The binder covers a patch on an L,D-transpeptidase (L,D-TPase) catalytic domain-containing protein where strands bearing aromatic side chains meet loops rich in prolines and charged residues. The starting design is a helical minibinder of 64 residues. All structures and changes in binding described here are computer predictions, and none was measured in the lab.

Target: MRFRNALLLCSLAATVFIAGCSQTTSTAGSAPEGQKVATNQIFTSNYGAVEDHGYPLPAIPINRLDQRFHRQIVNYDTRERPGTIVVNTPNRFLYYVLPGGKAVRYGIGVGKAGFAWEGEAYVAWKQEWPTWHPPKEMAERKPEVAKYVEEGMGPGITNPLGARALYLFNEEGRDTLFRLHGTPEWSSIGTAASSGCIRLMNQDIIDLYSRVRPGRNARVVVQQ

Starting design: MTRLELLEVLKNVIKNKEAAKQNPGDHERIRKKMMKELGIDPNLSLEEAMKEVEKLIKEEKAKQ

Below, residues numbered above 100 belong to the target and the rest to the binder. The binder's first helix lies against A124, F169 and G173, with M1 touching A124 and P214. Q22, N23 and P24 follow the target's stretch from H133 to K136. The third helix runs past H133, R179, Y167 and W125. Each mutant is made from the best design so far, the current lead, and compared with it.

Q22R is predicted to bind worse. Q22, in the second helix, packs against L177 and makes a main-chain hydrogen bond with K136. Arginine keeps both, so the contacts do not explain the drop, though its added length and charge may be a poor fit.

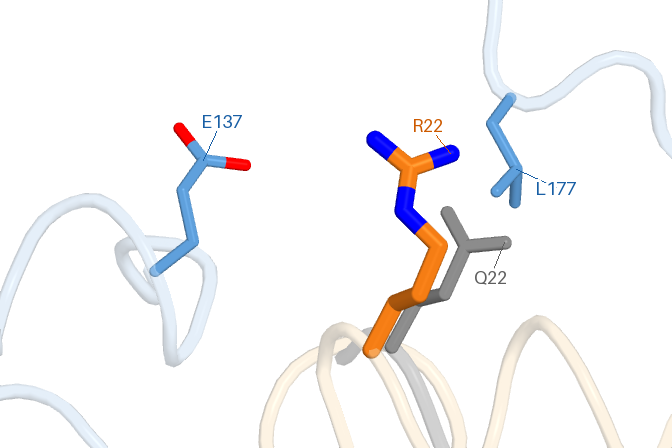
Q22R near target E137 and L177, with the old side chain in gray, the new one in orange and target residues in blue. Each close-up shows one of several predicted models, with close polar atoms joined by dashes; only those that persist from model to model count as bonds in the text.

D26G is predicted to destabilize the complex severely. The aspartate, in the third helix, rests on H133 and forms a salt bridge with R179, whereas the mutant has no reliable placement on the target. Glycine removes the charge and tends to loosen helices, and either effect could contribute.

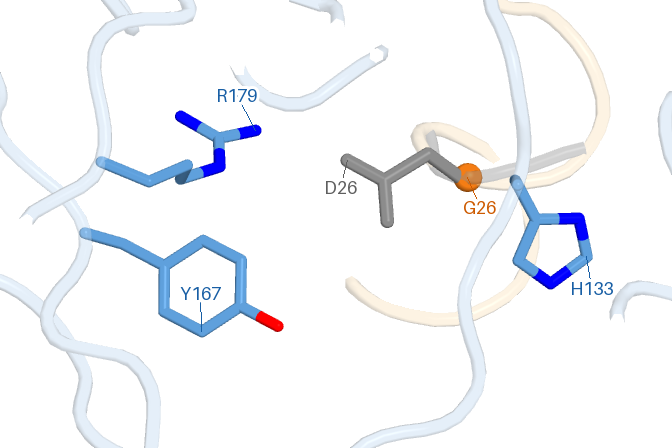
D26G with target H133, Y167 and R179.

With Q22M, computed binding goes down. Methionine preserves the main-chain bond to K136 and the packing against L177, leaving no obvious cause. A more hydrophobic side chain apparently earns nothing here, even beside a leucine.

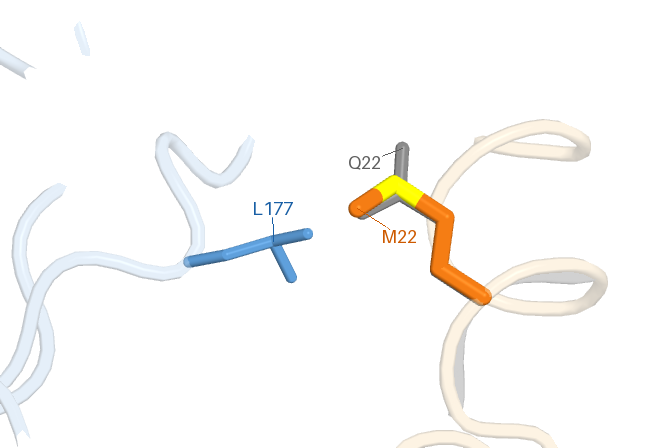
Q22M beside target L177.

N12G is expected to hurt. In the first helix, N12 lies against G173 and hydrogen bonds to its backbone. Glycine makes no consistent contact, and farther away E37 loses its packing on W125. A small side chain probably helps seat this helix against the target's loop.

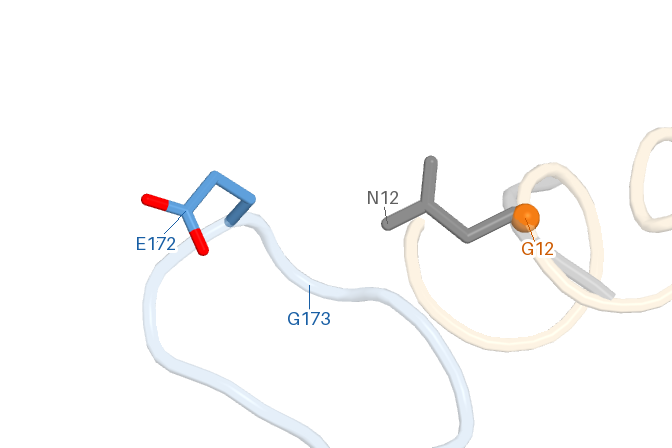
N12G near target E172 and G173.

P24M is predicted to be strongly deleterious. P24 opens the third helix and packs against K136, but with methionine the binder's position becomes uncertain. Proline restricts the backbone and suits the first turn of a helix, so it may hold the neighboring interface residues in shape.

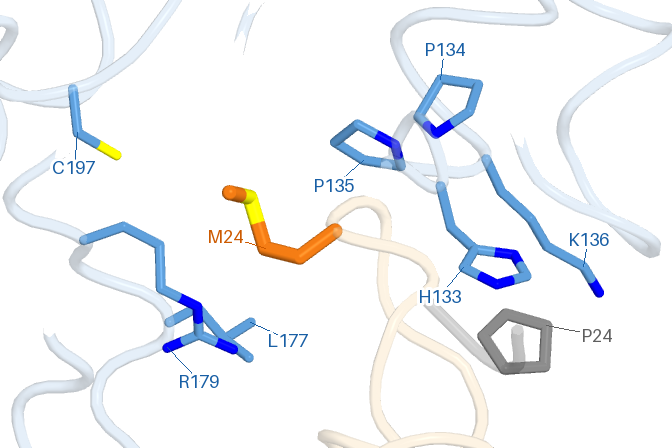
P24M, laid onto the earlier design's pose, with target H133, P134, P135 and K136.

Computed binding falls sharply with V9Y. The valine, in the first helix, packs against A124 and F169, while the tyrosine mutant yields no trustworthy complex. The likely reading is that a space suited to a compact hydrophobic group cannot take a large ring.

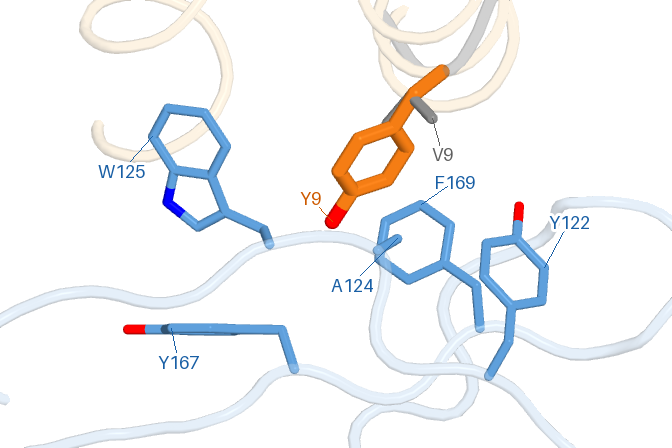
V9Y, overlaid on the earlier design's pose, near target A124, W125 and F169.

N23D is expected to hurt badly. N23, in the loop before the third helix, touches H133 and P135 and hydrogen bonds to the H133 backbone. The mutant has no dependable binding mode. Aspartate has nearly the same shape but carries a charge and cannot donate a side-chain hydrogen bond, which suggests that the amide matters.

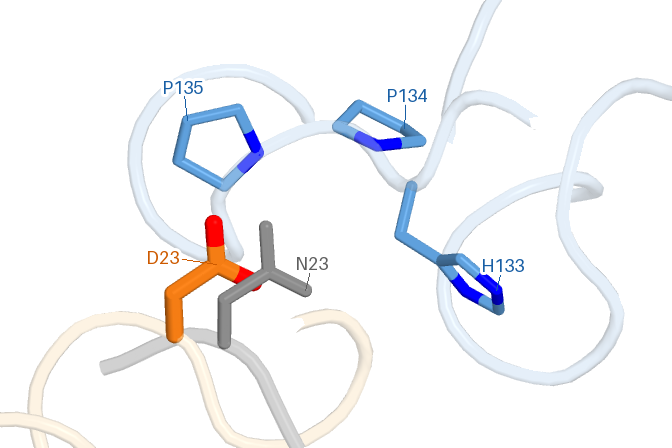
N23D with target H133, P134 and P135.

N23H is predicted to bind far worse. Again, a complex with N23 bonded to H133 gives way to an uncertain one. Histidine can donate a hydrogen bond, but its ring is bulkier and holds the donor elsewhere. Together, the substitutions suggest that this site needs both the size and the chemistry of asparagine.

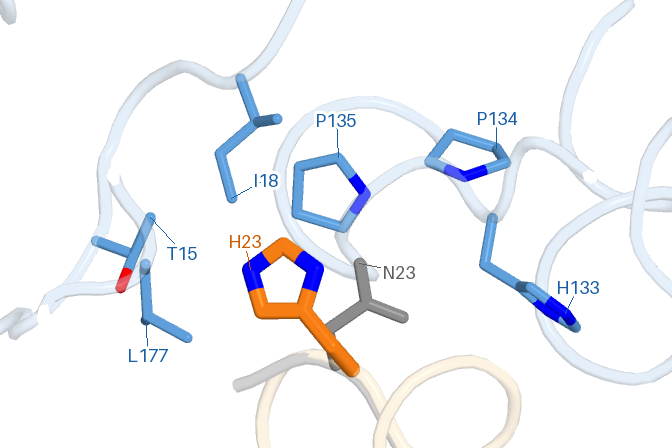
N23H beside target H133, P134, P135 and L177.

M1L is predicted to be highly deleterious. The terminal methionine packs against both A124 and P214, whereas leucine touches G215 instead. A flexible, unbranched chain may reach between those residues in a way that branched leucine cannot.

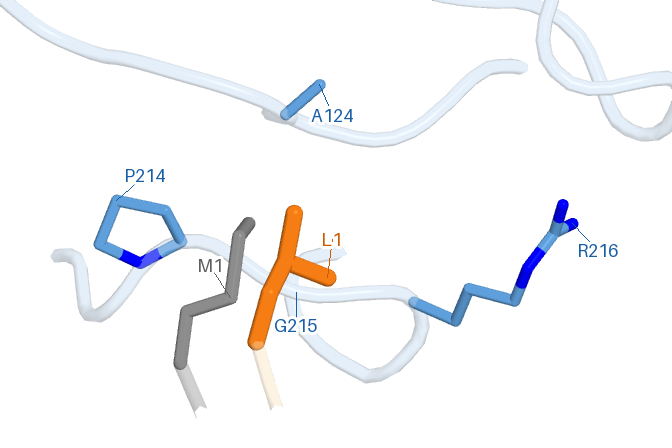
M1L near target A124, P214 and G215.

For N12V, computed binding goes down steeply. Asparagine's fit against G173 is replaced by a complex that cannot be placed with confidence. Valine is nonpolar and branches close to the backbone, so this result and the glycine one suggest a preference for a small polar side chain.

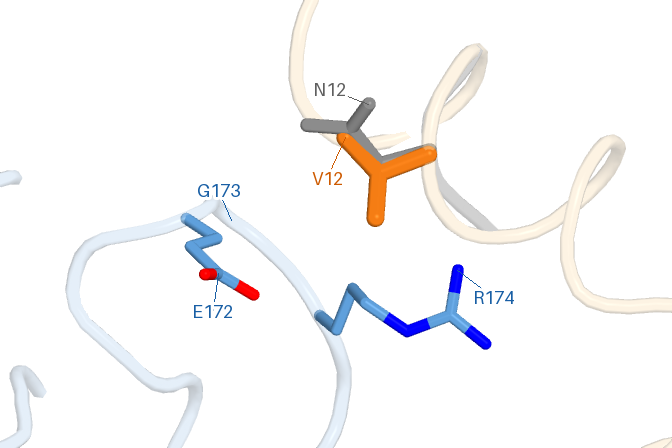
N12V, placed on the earlier design's pose, with target E172, G173 and R174.

M1R is predicted to destabilize the complex greatly. Arginine keeps the P214 contact and trades methionine's packing on A124 for a hydrogen bond to that residue's backbone. Meanwhile, V9 loses A124 and E37 loses W125. Both replacements of M1 give up its packing on A124, which hints that this nonpolar contact is worth more than the new bond.

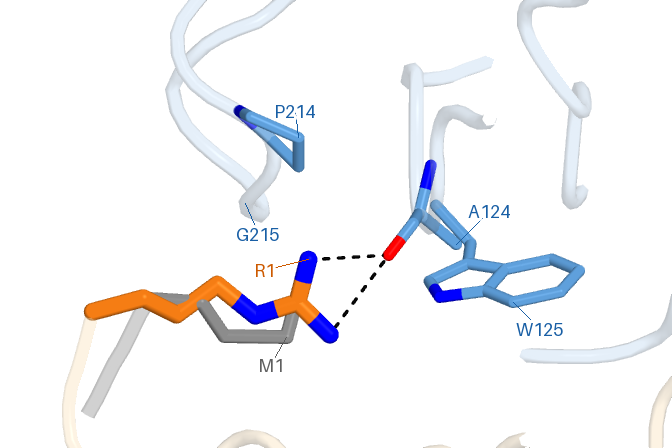
M1R with target A124, W125, P214 and G215.

P24I is expected to do considerable harm to binding. Where proline sits against K136, isoleucine leaves the binder without a well-defined position. It is hydrophobic too, but lacks the ring that ties proline's side chain to its backbone.

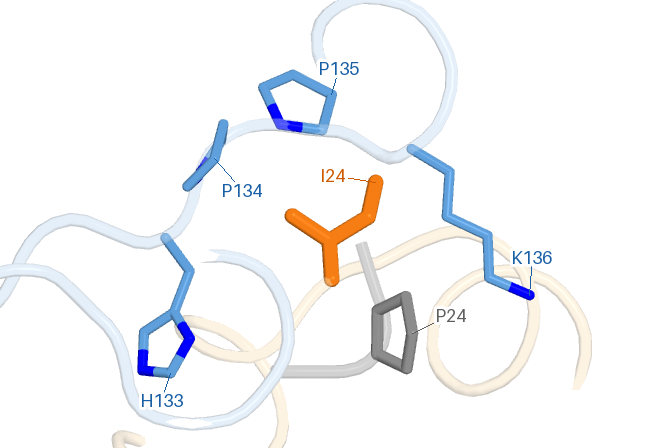
P24I, laid onto the earlier design's pose, near target H133, P135 and K136.

P24L is predicted to bind much worse. No reliable complex emerges to compare with proline's contact on K136. Methionine, isoleucine and leucine all behave alike here, pointing to proline's compact, rigid shape as the useful feature.

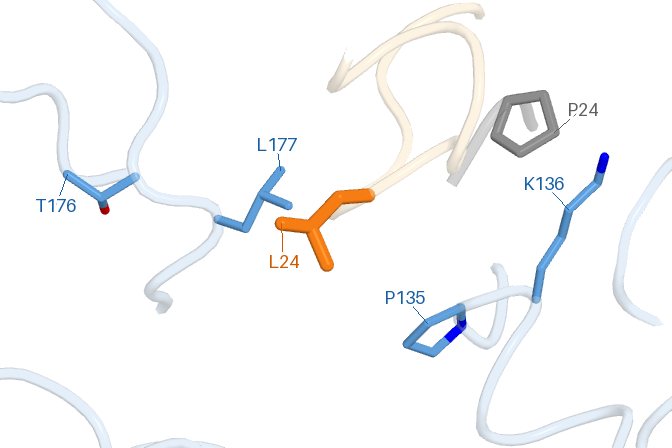
P24L with target P135, K136, T176 and L177.

N16D is predicted to stabilize the complex. N16, in the loop after the first helix, only grazes R174 and D175. Aspartate packs against R174 and hydrogen bonds to the D175 backbone. A carboxylate is a good hydrogen bond acceptor, and the nearby positive arginine plausibly favors it, although no salt bridge is seen. N12 loses its hydrogen bond to G173, so that particular bond appears dispensable. This mutant becomes the current lead, and D16 is carried forward.

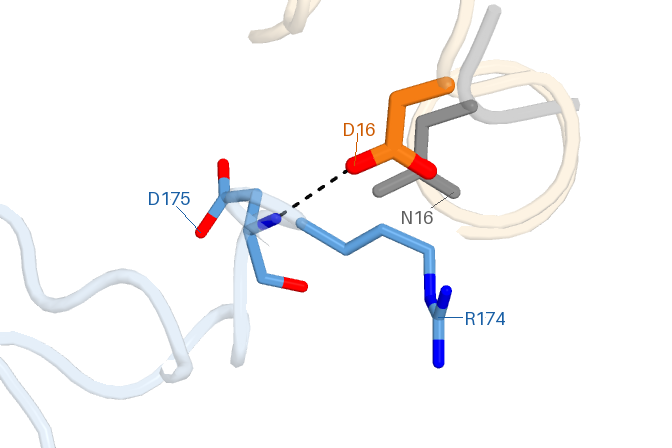
N16D beside target R174 and D175.

With M34L, computed binding drops a long way. Both side chains pack against W125 from the third helix, but with leucine, L6 loses its own contact with W125 and D16 no longer packs on R174. N12 regains its bond to G173 and N23 gains packing on H133, evidently without compensating. The branched side chain may shift how the helices settle around the tryptophan.

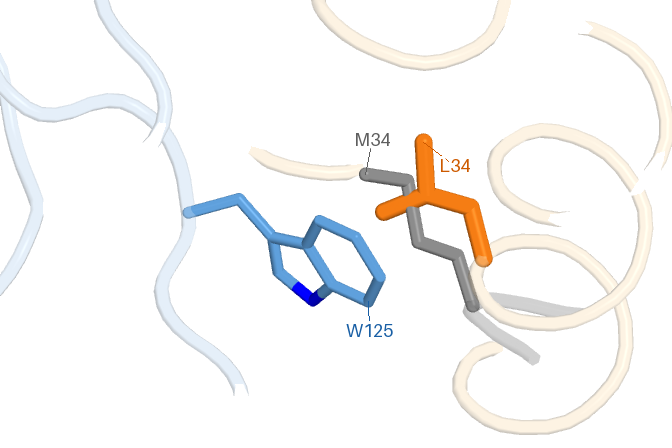
M34L against target W125.

Q22Y is predicted to be deleterious. Tyrosine retains glutamine's contacts with K136 and L177 and adds P135. Elsewhere, M1 gains a main-chain bond with P214, N12 bonds to G173 and N23 packs on H133, but D16 loses its hold on both R174 and D175. That loss may outweigh the gains, though it cannot account for the earlier results with arginine and methionine. Glutamine may simply be the better size and polarity.

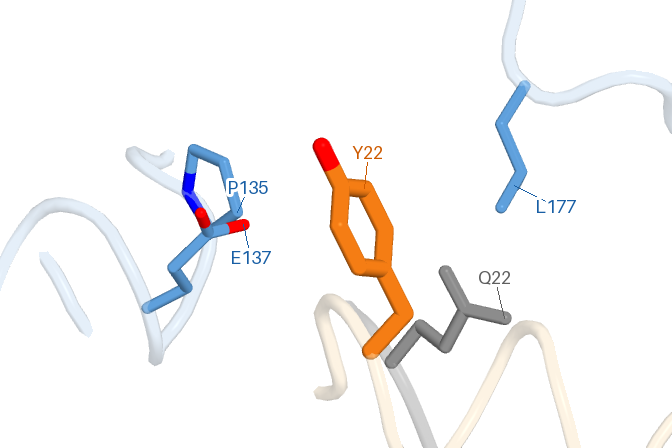
Q22Y near target P135, E137 and L177.

R29Y is predicted to be beneficial. In the current lead, R29 reaches from the third helix to pack on T131 and H133 and hydrogen bond with Q127 and Y167. Tyrosine gives up those bonds, keeps the packing, extends it to P130 and hydrogen bonds to the T131 backbone. A flat, rigid ring probably suits this proline-containing loop better than a flexible charged chain. The gain comes even though Q22 loses its main-chain bond with K136, and D26 loses its packing on H133 and sits close to the like-charged D175. Y29 is kept alongside D16.

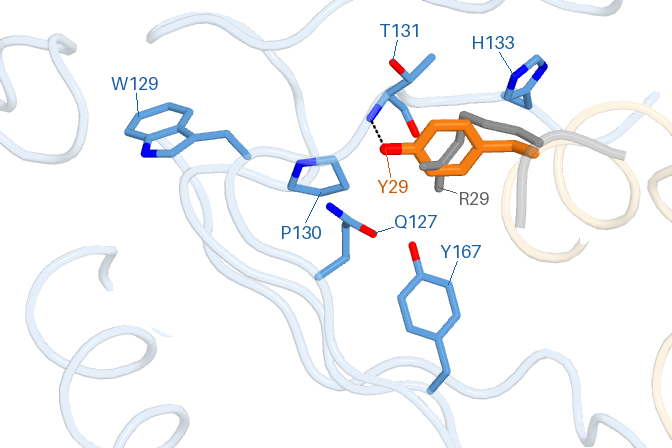
R29Y with target Q127, P130, T131, H133 and Y167.

The best design overall carries N16D and R29Y. It is predicted to bind far better than the starting design, and its interface is modelled with confidence.

Final design: MTRLELLEVLKNVIKDKEAAKQNPGDHEYIRKKMMKELGIDPNLSLEEAMKEVEKLIKEEKAKQ

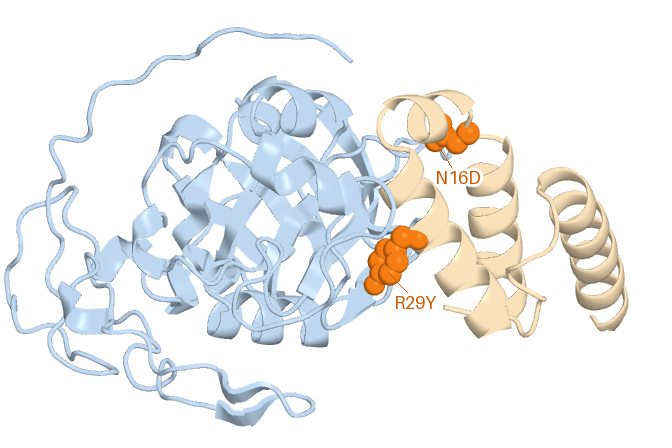
The final complex, with the target in pale blue, the binder in pale orange and the side chains that differ from the start as orange spheres.

For this target, the predictions favor a closely fitted nonpolar core flanked by polar contacts to the loops. The core calls for a compact valine at position 9 against A124, and methionines at position 1 by P214 and position 34 on W125. L6, K33 and E37 also cover W125, while V13 meets F169 and I30 meets Y167, although none of these binder positions was varied.

Along the loops, the predictions favor aspartate at 16 for R174 and the D175 backbone, and tyrosine at 29 for P130, T131 and H133. They also favor keeping D26 paired with R179, asparagines at 12 by G173 and at 23 by the H133 backbone, glutamine at 22 against L177, and a rigid proline at 24 beside K136.

The changes expected to hurt are a large ring at 9, larger side chains at 22, 23 or 24, a negative charge at 23, glycine at 12 or 26, and valine at 12. Leucine is a poor stand-in for either interface methionine, as is arginine at position 1. An added contact is no guarantee of better predicted binding, since it can come at the cost of others across the interface.